Engineer: The target is chemical-damaging agent resistance protein C: MSPMAKGANIALQRELPNLTGVVFGVDWETGGERVLDDNLTLLTVLVGANGQALSPQHVVYFNQLVSADLSTAQLEQALGSDDEQVEVELSEVPDEVAKVVFVLYLSEGSGSSRHLGQLKSLVVRLLNLDGGASIISSVDLADDLTSESALKLAELYRHAGQWKLRVLGMGYSSGLAGVAKEYGVPL

The starting binder is a nanobody: QVQLVESGGGSVQAGGSLRLSCVASGDTFSINIYGWFRQAPGKEREGVAALLNSGEVLYYADSVKGRFTVSLDNAKNTVYLQMNSLKPEDTALYYCAARILRFLSPTPPDSSTYWGQGTQVTVSA

In silico complex, binder last:
């Protein structure tokens, strides 16, 4: 399967009718730059129809490893080539959730000189929660990054009662603050 | 399979305390996360607190921070919710939940999340 380009989408349950859950994985390459390695964060936001996070407890990252509804949980230790992985039980995501949004950002305590443009590569993938088979991989999302410190990687969303994934790769010029403003997240 | 049984609910006046217990049985070594939830009449079910099977607390709902404490006794497979300074707004049916991260399981469970039947907490003014 060819890597998914930015803006591409896939109907997950049309391709896999018995799919109940997925693992979202992100694989970054920093070229050995420890400060980048230590300060990259995967953020997952459960977003309602109004475009806002359902609550502060519907945000998943290193400091809150499970969403309040329990459908979405970040693995403490990713397996394989991914740097971070998030397990999403699609069948258990509440009806109020319109999207599950995946964001990569650099921590604000990392200093102003660091940005995602320093990444050597950045690929996301989706795995079948049952058995771990790869469903999709993205193109390199780092190719056209420059000074951004936050990037919307991809989103899972509902369409006609079915789950779809869209690869995005959309940078935030205002970094994490822009993410927080868009989704109403108190980070 | 995992089974969860809550106890310790009851009626109390505002300002009082209650301690809820949740005993897990079955395949308890597979549980990664324990959670407490509540549902008041006419409201959506909301997460109250969660912790890892290590005992590390993952979150408290903002409405309960400083008043509620979640804890785990792994030897007894029991999760506790100590509820202090109770308010009428805390009146709800309280549920225990167990989440299994099944991606890496060599013996995957038939469900990622197991729920108890709930225990009623009523706080009068």
């Amino acid at each position: 399967m060819s890597p998914m380009a930015k803006g591409a989408n896939i109907a997950l349950q049309r391709e896999l009718p018995n799919l109940t859950g997925v693992v979202f994985g992100v694989d970054w390459e920093t070229g050995g730059e420890r400060v980048l390695d230590d300060n990259l964060t995967l953020l997952t936001v459960l977003v309602g129809a109004n475009g806002q996070a359902l609550s502060p407890q519907h945000v998943v990252y290193f400091n809150q490893l499970v969403s309040a509804d329990l459908s979405t949980a970040q693995l403490e230790q990713a397996l394989g080539s991914d740097d971070e992985q998030v397990e999403v039980e699609l069948s258990e995501v509440p009806d109020e959730v319109a999207k599950v949004v995946f964001v990569l950002y650099l921590s604000e305590g990392s200093g102003s000189s660091r940005h995602l443009g320093q990444l050597k590569s950045l690929v996301v993938r989706l795995l079948n929660l049952d058995g771990g088979a790869s469903i999709i991989s993205s193109v390199d999302l780092a190719d056209d990054l420059t000074s951004e410190s936050a990037l919307k990687l991809a989103e899972l969303y509902r369409h006609a009662g079915q789950w779809k994934l869209r690869v995005l790769g959309m940078g935030y010029s205002s970094g994490l603050a822009g993410v927080a403003k868009e989704y109403g997240v108190p980070l | 399979q995992v089974q969860l049984v809550e106890s310790g609910g009851g009626s109390v006046q505002a300002g009082g305390s209650l301690r809820l217990s949740c005993v897990a049985s079955g395949d308890t070594f597979s549980i990664n996360i324990y959670g407490w939830f509540r549902q008041a009449p006419g409201k959506e079910r909301e997460g109250v607190a969660a912790l890892l099977n290590s005992g590390e607390v993952l979150y408290y709902a903002d409405s309960v921070k400083g008043r509620f404490t979640v804890s785990l006794d792994n030897a007894k497979n029991t999760v506790y919710l100590q509820m202090n300074s109770l308010k009428p707004e805390d009146t709800a049916l309280y549920y225990c939940a167990a989440r299994i991260l099944r991606f890496l399981s060599p013996t995957p469970p038939d469900s990622s999340t197991y729920w108890g039947q709930g225990t009623q907490v009523t706080v009068s003014a």

Where does it sit?

Analyst: Across strands and loops that include target Leu65, Val66, Glu87 and Glu89. Numbering runs sequentially along each chain, not by an antibody scheme. Every structure and binding effect here, however plausible, is computed rather than measured.

Engineer: If I introduce Arg99Leu into the binder, does binding go down?

Analyst: Yes, predicted binding drops sharply. In CDR3, Arg99 forms a salt bridge with target Glu87 and hydrogen-bonds to the target backbone at Leu70 and Ser71. Leucine's side chain can do neither, and no reliable pose emerges.

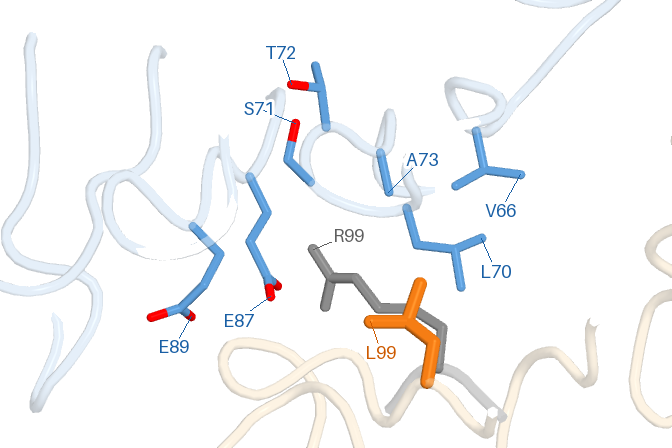
Arg99Leu near target Leu70, Ser71 and Glu87, with the old side chain gray, the new orange and target residues blue. The close-ups each come from a single predicted structure, whose polar contacts are dashed; the text goes by what most predictions agree on, which may be fewer bonds.

Engineer: Does Leu52Phe make it a weaker binder?

Analyst: Stronger, in fact, by prediction. In CDR2, Leu52 only grazes target Leu65 and Glu76. Phenylalanine rests against that leucine, probably burying more hydrophobic surface. This becomes the incumbent, the best design so far and the base for subsequent swaps.

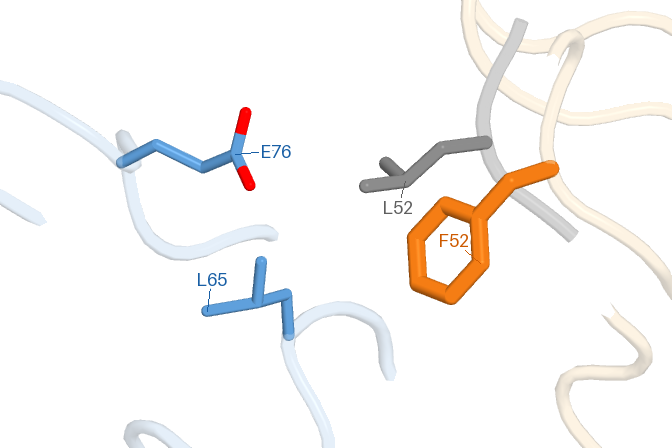
Leu52Phe near target Leu65 and Glu76.

Engineer: What does Leu58Gly do to affinity?

Analyst: Raises it, as modelled, so the swap stays. This CDR2 position gives up its packing against target Val66, but binder Phe52 takes that over, and binder Tyr59 reaches target Gln64. Binder Glu44 also moves clear of the like-charged target Glu96. The benefit may come from this resettling.

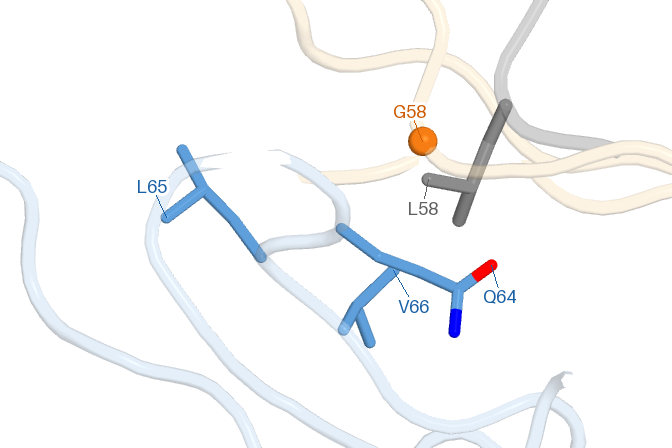
Leu58Gly near target Gln64, Leu65 and Val66.

Engineer: If I combine Ile31Val, Phe52Ala, Gly58Leu and Pro106Thr, does binding go down?

Analyst: Yes, it is predicted to fall steeply. Ala52 loses the ring's contacts with target Leu65 and Val66, though Leu58 regains the latter. Binder positions 31 and 106 make no lasting contact before or after. Lost packing is a plausible cause, but no swap is isolated.

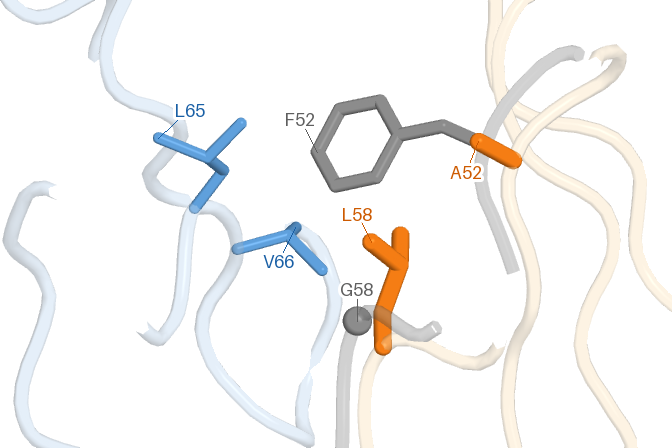
Gly58Leu and Phe52Ala near target Leu65 and Val66.

Engineer: Is the binder weaker with Tyr59Leu?

Analyst: Yes, weaker in the prediction. In CDR2, Tyr59 lies against target Gln57, Gln64 and Ala68, hydrogen-bonding to the Ala68 backbone. Leucine adds target Val66 and Ser67 but loses that bond and Gln57, while binder Phe52 loses Val66. In this setting, the trade seems unfavorable.

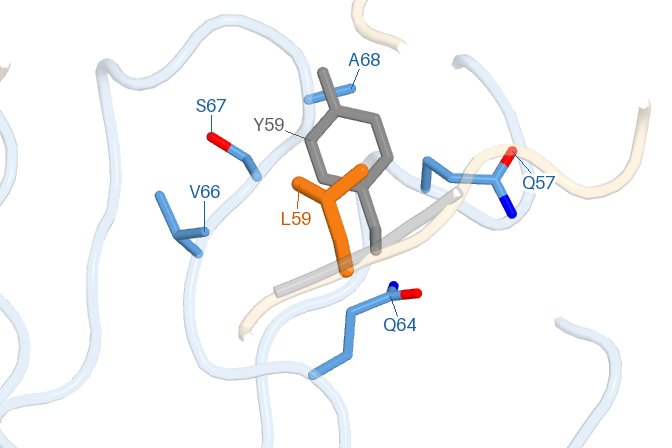
Tyr59Leu near target Gln57, Gln64, Val66 and Ala68.

Engineer: How does Arg99Gln affect affinity?

Analyst: It greatly reduces expected affinity, leaving no dependable pose. Glutamine can hydrogen-bond, but it is shorter and cannot form the salt bridge with target Glu87. Polarity alone appears insufficient.

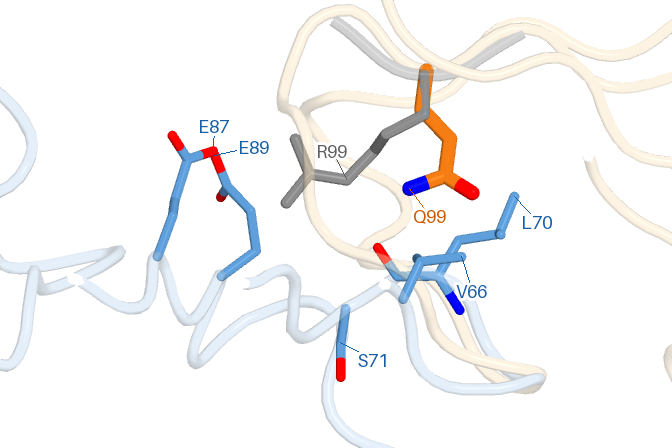
Arg99Gln laid onto the earlier design's pose, near target Leu70, Ser71 and Glu87.

Engineer: With Phe52Leu, Phe103Tyr, Leu104Ile and Ser111Thr together, does binding drop?

Analyst: No, predicted binding goes up, and all four enter the incumbent. In CDR3, Tyr103 keeps the ring's hydrophobic contacts with target Val23, Leu75, Leu79, Leu127 and Leu129, adding Gly132 and a hydrogen bond to Gln85. Ile104 reaches target Leu75 as well as Leu79. Leu52 only brushes the target, and position 111 has no steady contact. Fuller CDR3 packing may explain the gain, but the credit belongs to the set.

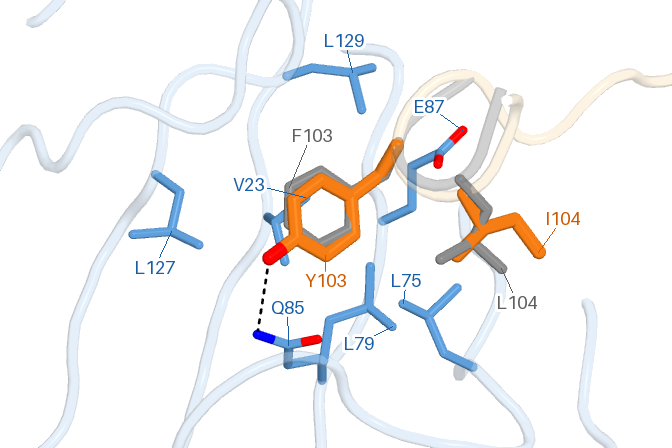
Phe103Tyr and Leu104Ile near target Val23, Leu75, Leu79 and Gln85.

Engineer: Does Arg99Tyr weaken the binder?

Analyst: Yes, it is computed to be far weaker, with no trustworthy placement. The incumbent's Arg99 pairs with both target Glu87 and Glu89, and a neutral ring presumably cannot satisfy that acidic pair.

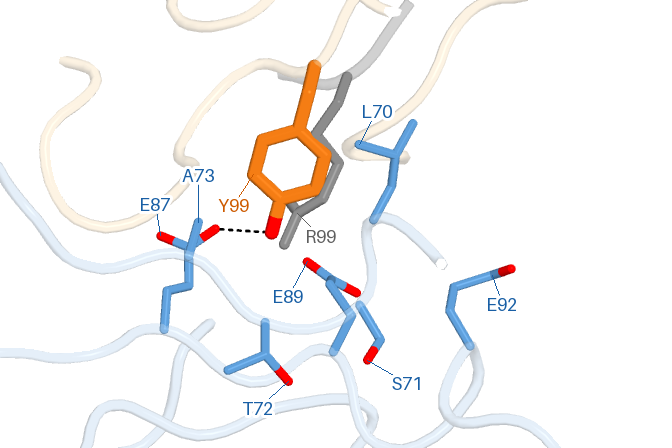
Arg99Tyr near target Leu70, Glu87 and Glu89.

Engineer: What do Tyr59Gln and Arg99Tyr together do to affinity?

Analyst: Reduce it heavily in the prediction, with no settled pose. The binder loses both its ring against target Ala68 and its charge beside target Glu87. Arg99Tyr does similar damage alone, so the effect of Gln59 is unreadable.

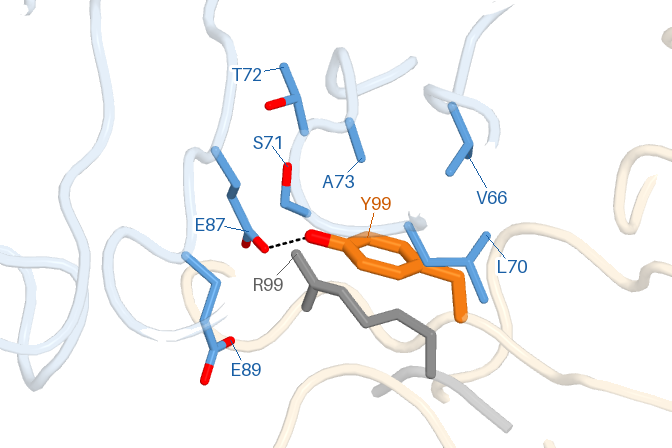
Arg99Tyr near target Leu70, Ser71 and Glu87.

Engineer: If I introduce Tyr103Phe and Thr111Arg, does binding go down?

Analyst: No, modelled binding holds about steady, and the incumbent stays. Phe103 loses target Gln85 and Gly132 but retains the hydrophobic cluster and the backbone hydrogen bond to target Glu87. Binder position 111 still makes no stable contact. This suggests the ring matters more than its hydroxyl.

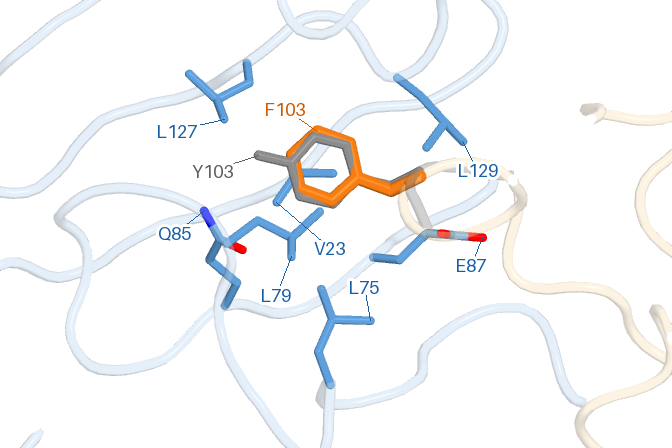
Tyr103Phe near target Val23, Gln85, Glu87 and Leu127.

Engineer: Do Gly58Leu and Tyr59Leu make a weaker binder?

Analyst: A stronger one is predicted, and both join the incumbent. Leu58 covers target Leu65 and Val66, where glycine offers little. Leu59 gives up the backbone hydrogen bond and target Ser67, but keeps Gln57, Gln64 and Ala68 and adds Val66. Each leucine fares worse in earlier comparisons with Phe52 present, so the benefit may depend on their pairing, on Leu52 or on the altered CDR3.

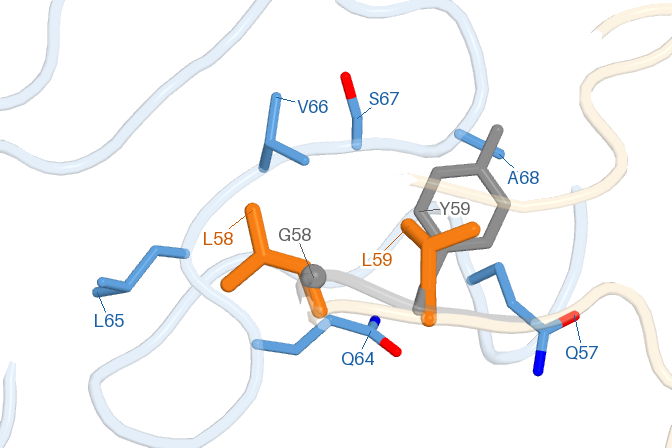
Tyr59Leu and Gly58Leu near target Gln57, Leu65, Val66 and Ala68.

Engineer: What happens to affinity with Leu58Phe and Ala97Tyr?

Analyst: Predicted affinity plunges, and no convincing pose remains. Leu58 already fits against target Leu65 and Val66, while Ala97 in CDR3 skims target Leu70. Larger rings may crowd the interface, though either swap could be responsible.

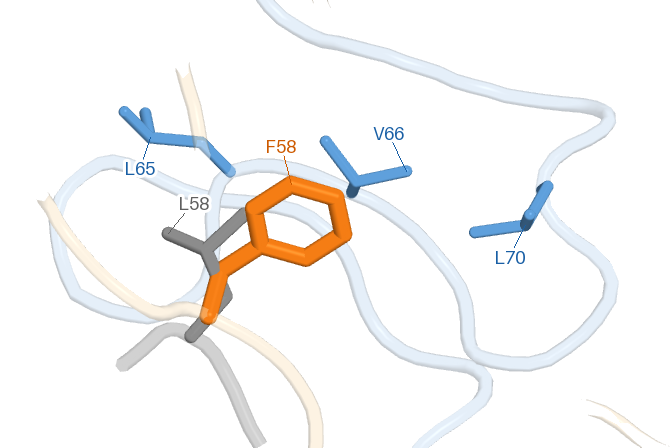
Leu58Phe near target Leu65, Val66 and Leu70.

Engineer: Does binding fall with Arg99Tyr and Ser112Asn?

Analyst: Yes, computed binding falls a long way, and the pose is uncertain. Besides removing the arginine, this replaces a CDR3 serine that hydrogen-bonds to target Glu89. Arg99Tyr could explain the whole loss; Asn112 does not rescue it.

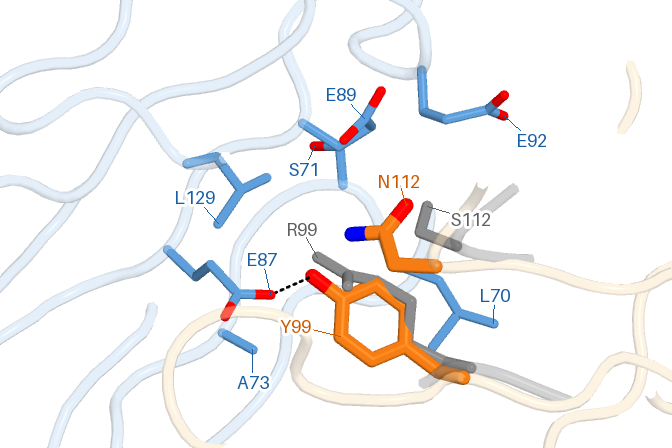
Arg99Tyr and Ser112Asn near target Leu70, Glu87 and Glu89.

Engineer: Would Ile33Val, Arg102Lys, Tyr103His and Ser112His weaken the binder?

Analyst: Yes, it is expected to be much weaker, without a reliable pose. In the incumbent, CDR1's Ile33 touches target Val66, and CDR3's Arg102 forms salt bridges with target Glu89 and Asp130. Valine is shorter, lysine keeps the charge with different geometry, and the histidines may disturb Tyr103's packing site and Ser112's hydrogen bond. This trial cannot separate those effects.

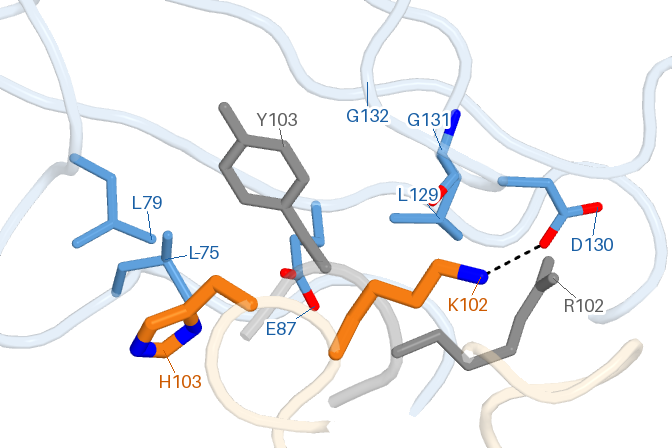
Tyr103His and Arg102Lys near target Leu75, Leu79, Leu129 and Asp130.

Engineer: What does Arg102His alone do to affinity?

Analyst: Reduces it severely, by prediction, leaving no credible placement. Beyond its two salt bridges, Arg102 hydrogen-bonds to target Thr20 and leans on target Leu129. Histidine, shorter and mostly neutral, probably cannot span that network.

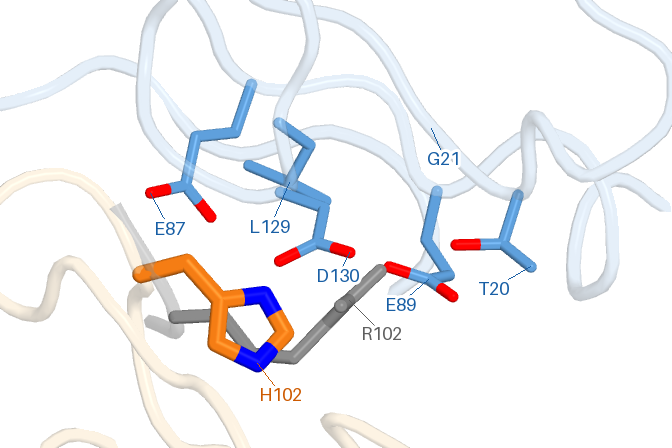
Arg102His near target Thr20, Glu89, Leu129 and Asp130.

Engineer: Which design is best overall?

Analyst: The incumbent carrying Tyr59Leu, Phe103Tyr, Leu104Ile and Ser111Thr: QVQLVESGGGSVQAGGSLRLSCVASGDTFSINIYGWFRQAPGKEREGVAALLNSGEVLLYADSVKGRFTVSLDNAKNTVYLQMNSLKPEDTALYYCAARILRYISPTPPDTSTYWGQGTQVTVSA

Positions 52 and 58 are leucine again. It is predicted to bind far better than the start, with a confidently modelled interface.

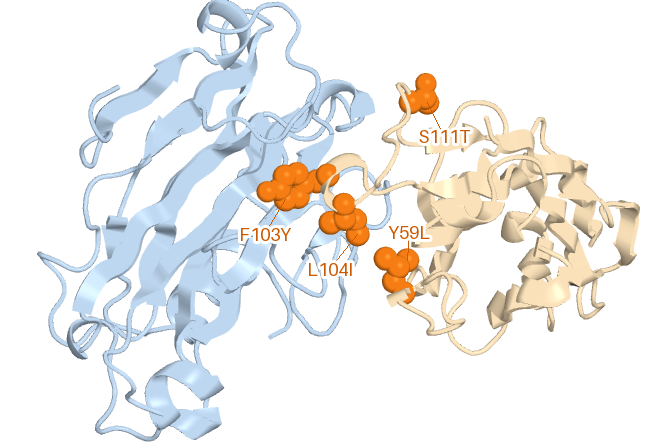
The final complex, with the target pale blue, the binder pale orange and side chains that differ from the start as orange spheres.

Engineer: What does this target want from a binder?

Analyst: The predictions favor arginines at binder positions 99 and 102, facing target Glu87, Glu89 and Asp130, with binder Ser112 hydrogen-bonding nearby. They favor tyrosine or phenylalanine at binder 103, beside an aliphatic 104, for the hydrophobic cluster around target Leu75 and Leu79. The target loop around Leu65 and Val66 suits hydrophobic packing from binder positions 52, 58 and 59, best chosen together; three leucines serve in the best design.

They argue against replacing either arginine. Less certainly, because those swaps come in combinations, they also argue against shrinking position 52 to alanine or putting rings at both 58 and 97.